Recognition of a bacterial peroxidase by a nanobody

The surface covered by the nanobody was formed mainly by two helical stretches of a bacterial peroxidase, where hydrophobic and aromatic side chains lay beside charged ones. All structures and effects described here came from a structure prediction model, and real binding may differ.

Target sequence, possibly a single domain of the enzyme: MLAVAKDYRSATITPSEKVMLYYAEKLTTEPASIKERDIGALRKAGFSDRDIFDINQIAAYFNYVNRIADGLGVQLES

Starting nanobody: QVQLVESGGGLVQAGGSLRLSCAVSGRISGDYDVGWFRQAPGKEREFVATILESFRVPLYADSVKGRFTISRDTAKNMVFLQMNSLKIEDTALYYCAVDTDGSGGGADDTSAYDYWGQGTQVTVSS

Modelled complex:
Amino acid sequence: MLAVAKDYRSATITPSEKVMLYYAEKLTTEPASIKERDIGALRKAGFSDRDIFDINQIAAYFNYVNRIADGLGVQLES
Amino acid sequence: QVQLVESGGGLVQAGGSLRLSCAVSGRISGDYDVGWFRQAPGKEREFVATILESFRVPLYADSVKGRFTISRDTAKNMVFLQMNSLKIEDTALYYCAVDTDGSGGGADDTSAYDYWGQGTQVTVSS
């Protein structure tokens, strides 16, 4: 379980899970490059439109939190 | 205006291997999903495998998972299907198909694919 969450590119996870995580990574690092085909890949991998919405919202939430922390120079306690 | 030409079909004994190729040509942007489908006599056309342009993830039907491998050579616009451990029930006419829009339905939805080849016959004998 932890290996899947931490190193999904090298872990034994399903192809559908790989597509989801690659999408979330792209939305995080280069959101302006998201194409309609990226959404189509999620559909081909078996995700419903409801699933896709949830994936997008979760990824966006973590980006929001990270941008607030980075933008204010907040260091999370060790 | 997109042409797909399959090759590599033939007669093979059960347990053997074949490698199918699909050459994609014509007016195509280079951004496309490509899949393999098959149709046995008297049956519906069924999904075999696809490789997504986004993220380069291959997807397989349960019936072929572990035995078939899809790959592509983007520089040559070629797609391959390596078929190992062939069974009699794999006998079918194999088609490649492309989805140039990328906004269609699931991988097994034939209506998501815009262009189809003529097919190459694979016959597995005992």

Residues are numbered sequentially along each chain, not by an antibody scheme. Every mutation was made in the binder. Each mutant was built on and compared with the reference, the best design up to that point.

Mutant 1. D99W and G104F both fell in CDR3. Asp99 had formed a salt bridge with target Lys44 and a backbone hydrogen bond to target Arg37, while Gly104 grazed target Arg43. The pair was flagged as probably binding far more loosely than the reference. No reliable complex emerged. Loss of the charge pair and crowding by the aromatic rings were both plausible causes.

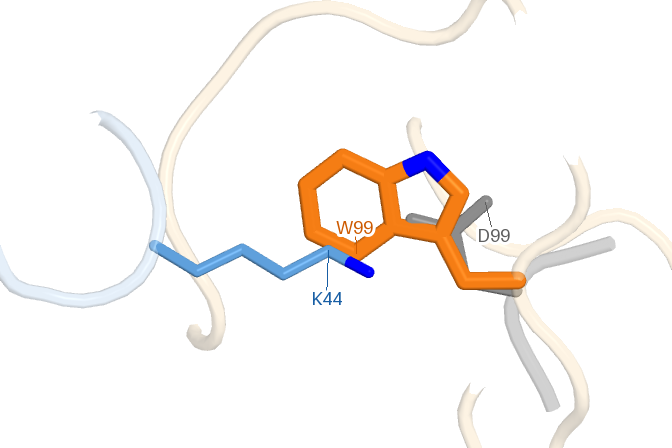
D99W near target Lys44, with the old side chain in gray, the new one in orange and the target in blue. In every panel, a dashed line is a polar contact in that particular model; only those that persist from model to model count as bonds in the text.

Mutant 2. G102L and G104H replaced CDR3 glycines, the first lightly touching target Glu36, Arg37, Gly40 and Lys44, the second Arg43. The mutations were expected to weaken binding. Leu102 lay against Arg37, and His104 remained peripheral. Arg37 lost its contact with binder Glu53 and its hydrogen bond to binder Asp31, and its salt bridge moved from Asp33 to Asp31. The added bulk may have displaced this arginine.

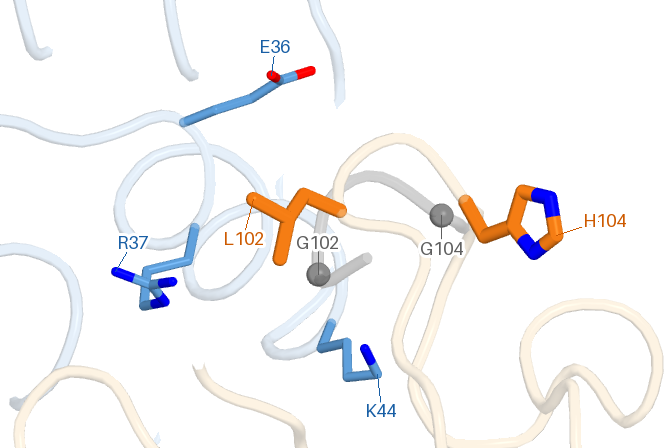
G102L and G104H with target Glu36, Arg37 and Lys44.

Mutant 3. D33E lengthened a CDR1 aspartate that bridged target Arg37 and Lys44. F55L removed a CDR2 ring that rested among target Val19, Tyr22, Tyr23, Lys26, Asp38 and Ala41. In summary, the prediction was a severe setback. The binder could not be placed with confidence. Glutamate may have overreached its partners, or leucine underfilled the ring's site, but the effects could not be separated.

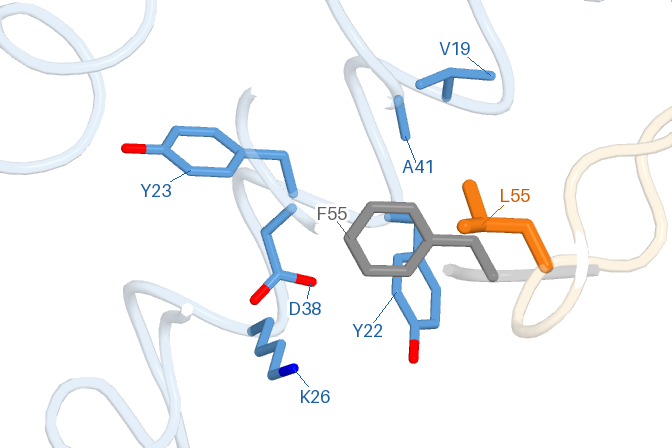
F55L with target Val19, Tyr22, Tyr23, Lys26, Asp38 and Ala41.

Mutant 4. R56P altered a CDR2 arginine that had no stable contact with the target. In the model, this variant engaged the target more strongly than the reference did, and it became the new reference. Pro56 lay against target Tyr22, and binder Val57 now reached target Lys18. Proline pairs well with aromatic rings and restricts the backbone, so it probably both added a contact and steadied the loop.

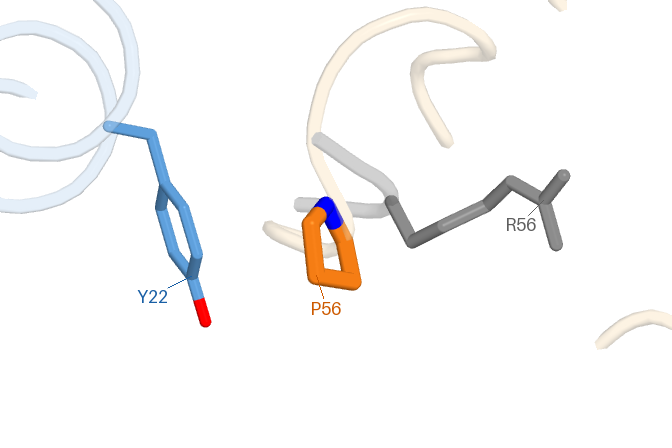
R56P beside target Tyr22.

Mutant 5. D99L and Y113R changed two CDR3 residues that met target Lys44, the aspartate through its salt bridge and the tyrosine through close contact. Binding was flagged as probably far looser than in the reference. The model found no dependable arrangement. Together the mutations removed a negative charge and added a positive one beside the lysine, which would be expected to repel it.

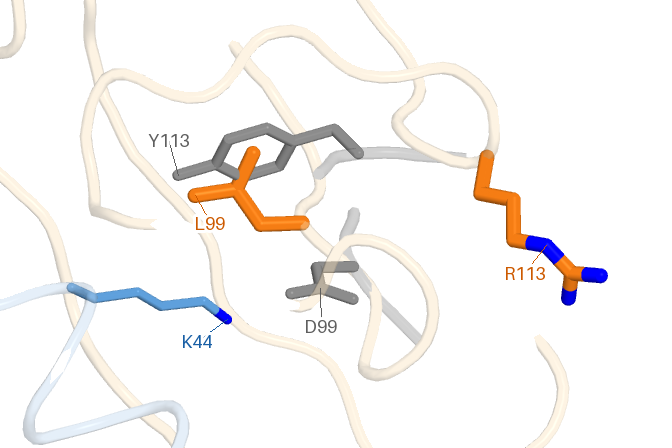
D99L and Y113R around target Lys44.

Mutant 6. L52Y enlarged a CDR2 leucine that sat against target Val19, Ala41 and Lys44. The mutation was expected to weaken binding greatly. No well-defined complex was obtained. The leucine had fitted between residues from both helices, a space that was probably too confined for a rigid ring with a polar hydroxyl.

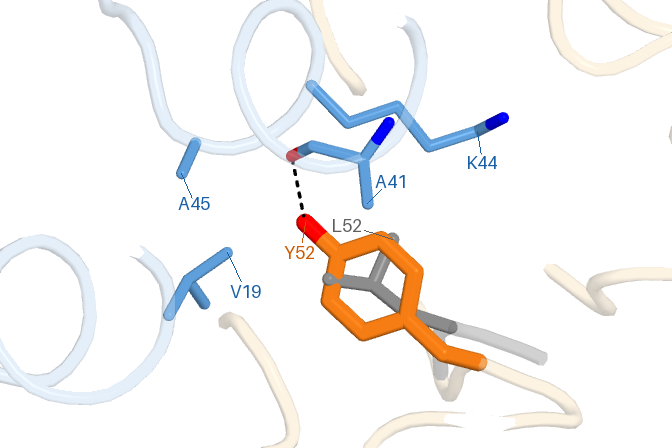
L52Y with target Val19, Ala41, Lys44 and Ala45.

Mutant 7. S103L and G106R lay in CDR3, where Ser103 contacted target Glu36 and Gly106 brushed target Arg43 and Lys44. The computed verdict was an improvement, and both mutations entered the reference. Leu103 stayed against Glu36, Arg106 made only glancing contact with Arg43, Lys44 and Gly46, and binder Asp99 lost its backbone hydrogen bond to Arg37. Leucine may have covered more of the glutamate's aliphatic stem, but the contacts did not clearly explain the gain or assign it to either mutation.

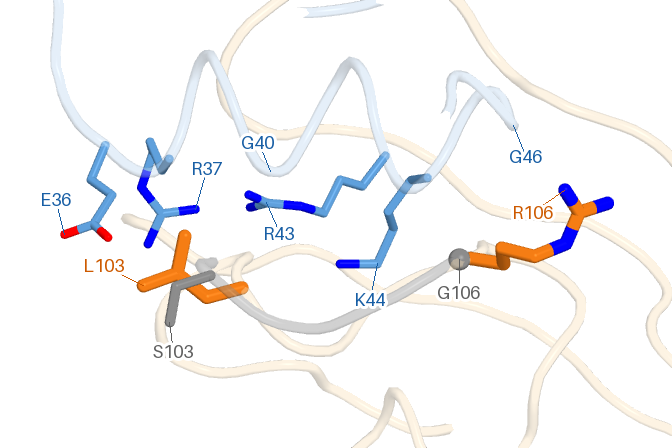
S103L and G106R with target Glu36, Arg37, Gly40, Arg43, Lys44 and Gly46.

Mutant 8. D99N exchanged the carboxylate paired with target Lys44 for a neutral amide. This variant was predicted to engage the target far less strongly than the reference did. Its position on the target was left uncertain. Because asparagine is almost the same size as aspartate, this single mutation pointed to the negative charge as the feature that mattered.

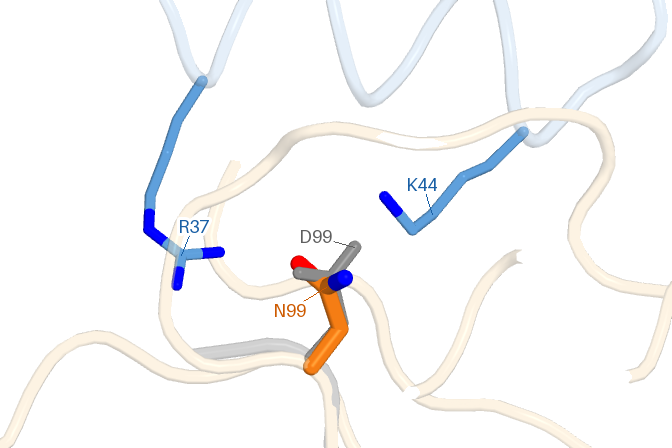
D99N with target Arg37 and Lys44.

Mutant 9. D99V and A107L again involved the partners of target Lys44. Asp99 supplied the salt bridge, while Ala107 in CDR3 touched the lysine and shared a backbone-to-backbone hydrogen bond with it. The mutant was flagged as a probably much looser binder. No credible binding mode was found. The missing charge could have sufficed, so the tolerance of position 107 for leucine remained unknown.

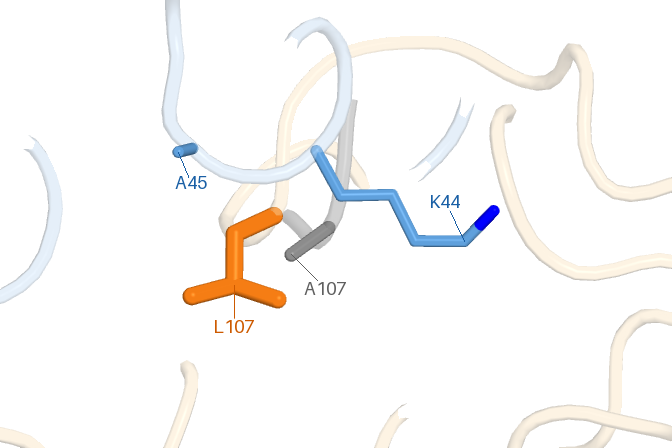
A107L with target Lys44 and Ala45.

Mutant 10. V57T placed a hydroxyl on a CDR2 valine that contacted target Pro15, Lys18, Val19 and Tyr22, and L103V shortened the leucine against target Glu36. Weaker binding was expected. Val103 still met Glu36, but Thr57 kept no stable contact. Binder Phe55 shifted from Tyr23 and Asp38 toward Lys18, and binder Asp33 lay less closely against Lys44. A polar group probably suited this largely nonpolar patch poorly, although L103V may have contributed.

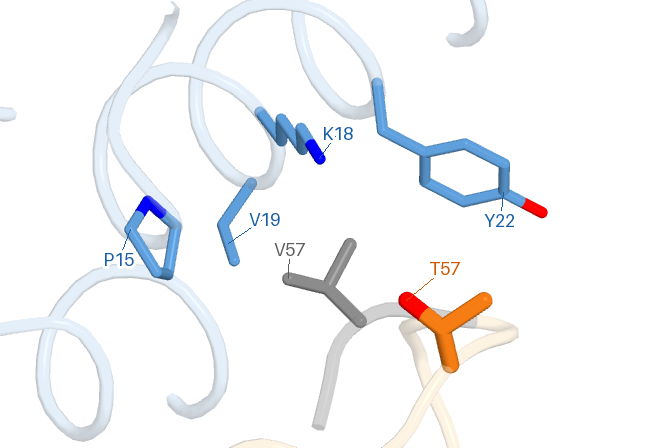
V57T with target Pro15, Lys18, Val19 and Tyr22.

Mutant 11. D99N, at the salt bridge to target Lys44, was combined with R106K, at the fringe of target Arg43, Lys44 and Gly46. The predicted result amounted to a large setback. Asn99 touched Lys44 without a salt bridge, and binder Leu59 and Tyr113 lost contact with that lysine. Lys106 stayed marginal. As with D99N alone, the lost charge was the likely cause.

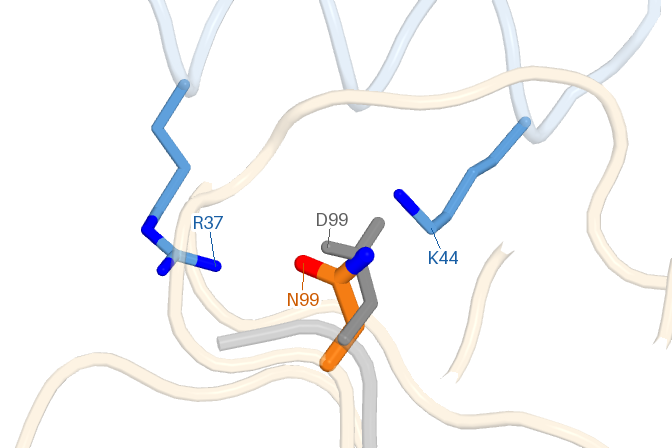
D99N with target Arg37 and Lys44.

Mutant 12. Y32W in CDR1 and D101Y in CDR3 enlarged residues that only skimmed target Arg37. The modelled variant held the target far less strongly than the reference did. Trp32 remained a slight contact. Tyr101 made a backbone hydrogen bond to Arg37 while binder Thr100 lost its own, and binder Ser54 moved against the arginine. These small exchanges did not account for the size of the loss, though removing an acid near Arg37 may have mattered.

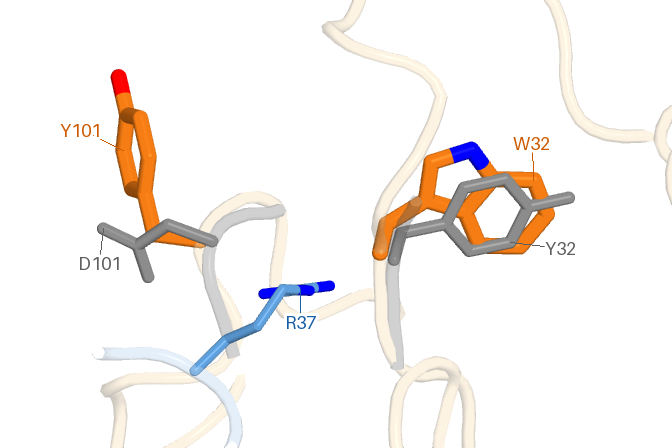
D101Y and Y32W around target Arg37.

Mutant 13. D33I removed the acid bridging target Arg37 and Lys44, and F55L removed the ring contacting target Val19, Tyr22, Tyr23, Asp38 and Ala41. The pair was flagged as probably looser in binding than the reference. Ile33 touched only Lys44, and binder Asp31 took up a salt bridge to Arg37. Leu55 met just Lys18 and Tyr22, while binder Ser54 lost its hydrogen bonds to Arg37 and Asp38. CDR2 appeared to have slid away from the helix bearing those residues.

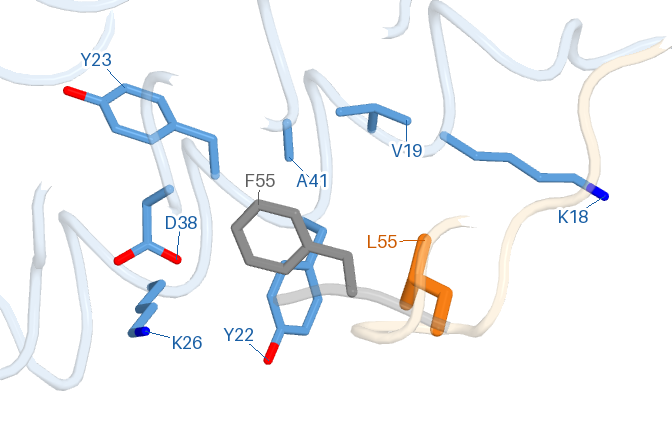
F55L with target Lys18, Val19, Tyr22, Tyr23, Lys26, Asp38 and Ala41.

Mutant 14. Y32F took the hydroxyl from a tyrosine at the edge of target Arg37, and F55L again replaced the ring between the helices. The combination was expected to reduce affinity. Phe32 remained peripheral, and binder Leu59 gained target Ala45, but Leu55 retained only Val19 and Tyr22. Binder Ser54 again lost its hydrogen bonds. The recurrence suggested that Phe55 helped hold its neighbor in place, although F55L was never tested alone.

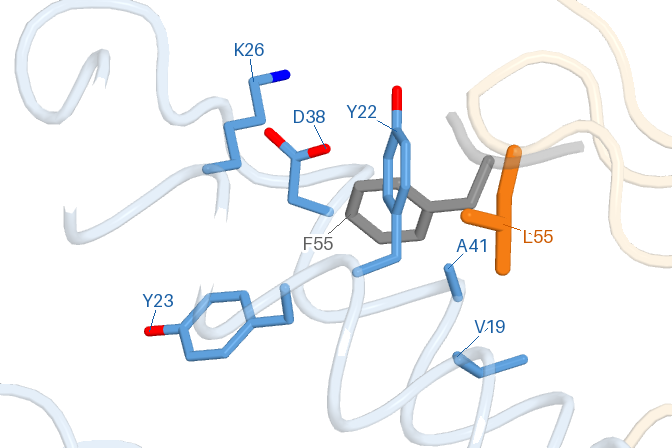
F55L with target Val19, Tyr22, Tyr23, Lys26, Asp38 and Ala41.

Mutant 15. S54Y replaced the CDR2 serine that hydrogen-bonded to target Asp38 and the backbone of Arg37, and Y113W enlarged the ring against target Lys44. Overall, a major setback was predicted. Tyr54 still touched Asp38 but hydrogen-bonded to Lys26 instead, and Trp113 stayed on Lys44. Binder Glu53, Phe55 and Pro56 lost Arg37, Tyr23 and Tyr22, respectively. New contacts from binder Leu59 to Ala45 and Arg106 to Gly46 did not compensate, perhaps because the tyrosine had pushed CDR2 out of position.

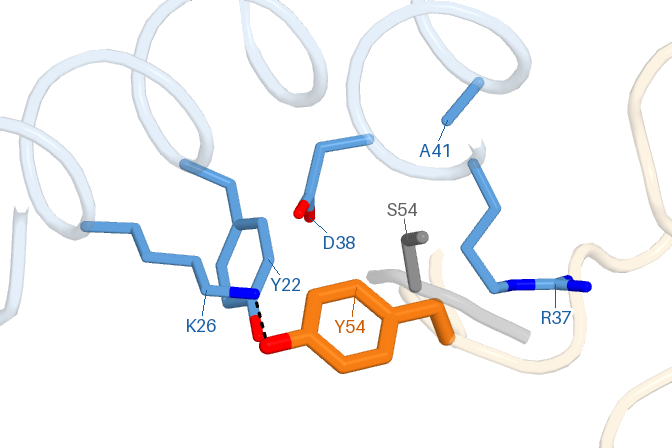
S54Y with target Tyr22, Lys26, Arg37, Asp38 and Ala41.

Mutant 16. G105E put an acid in place of a CDR3 glycine that lightly touched target Arg43 and Lys44. This variant was computed to bind far less strongly than the reference. Glu105 formed no salt bridge with either residue. Binder Glu53 lost Arg37, and Phe55 gained Lys26. The contacts offered little explanation, but the loop may have needed a backbone conformation that favors glycine.

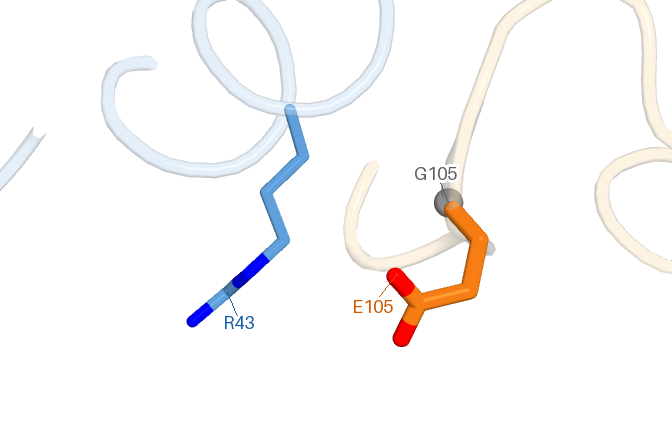
G105E near target Arg43.

Mutant 17. P58A changed a CDR2 proline that grazed target Pro15, and A112S a CDR3 alanine with no lasting target contact. The mutant was flagged as probably binding more tightly, and it became the reference. Ala58 still only grazed Pro15, Ser112 brushed Lys44, and binder Thr100 lost its backbone hydrogen bond to Arg37. With so little new contact, the gain may have come from loop conformation, and neither mutation could be credited alone.

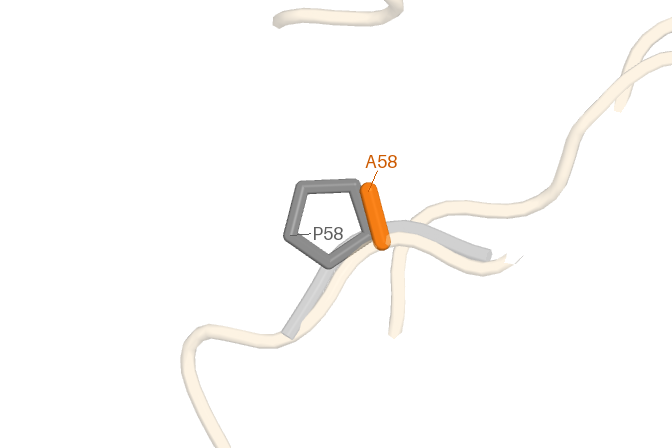
P58A, with no target residue close enough to be drawn.

Mutant 18. G30D introduced an acid at a CDR1 position that made no consistent contact with the target. It was expected to leave binding essentially as it was, and the reference was kept. Asp30 likewise found no partner, so its charge was probably too far from the target's basic residues to matter.

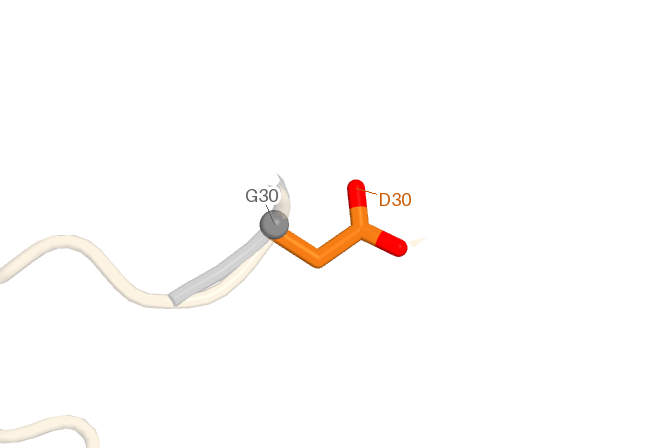
G30D, with no target residue close enough to be drawn.

The best design was mutant 17, which carried R56P, P58A, S103L, G106R and A112S. Its interface was modelled with confidence, and it was predicted to bind far better than the starting nanobody.

Final sequence: QVQLVESGGGLVQAGGSLRLSCAVSGRISGDYDVGWFRQAPGKEREFVATILESFPVALYADSVKGRFTISRDTAKNMVFLQMNSLKIEDTALYYCAVDTDGLGGRADDTSSYDYWGQGTQVTVSS

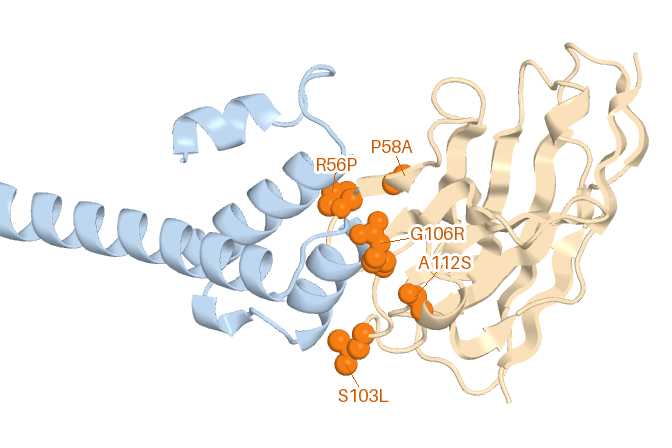
The final complex, with the target in pale blue, the binder in pale orange and the side chains that differ from the start as orange spheres.

The predictions favored a binder that met the target's basic residues with well-placed acids. The clearest requirement was Asp99 opposite target Lys44, since every mutant lacking it fared far worse. Binder Asp33 bridged Arg37 and Lys44, while Ala107 and Tyr113 flanked the lysine. On the neighboring nonpolar surface, around target Val19, Tyr22 and Ala41, the predictions favored a compact aliphatic Leu52, an aromatic Phe55, and Pro56 and Val57 against Tyr22. A small Ser54 supplied hydrogen bonds to target Arg37 and Asp38. The gains came at the margins, with these central contacts preserved.

The changes to avoid, on the same computed evidence, were neutralizing position 99, placing tyrosine at 52 and replacing Gly105 with glutamate. Evidence from paired mutations also argued against bulk at 54, 102 and 104, leucine at 55 and a polar side chain at 57.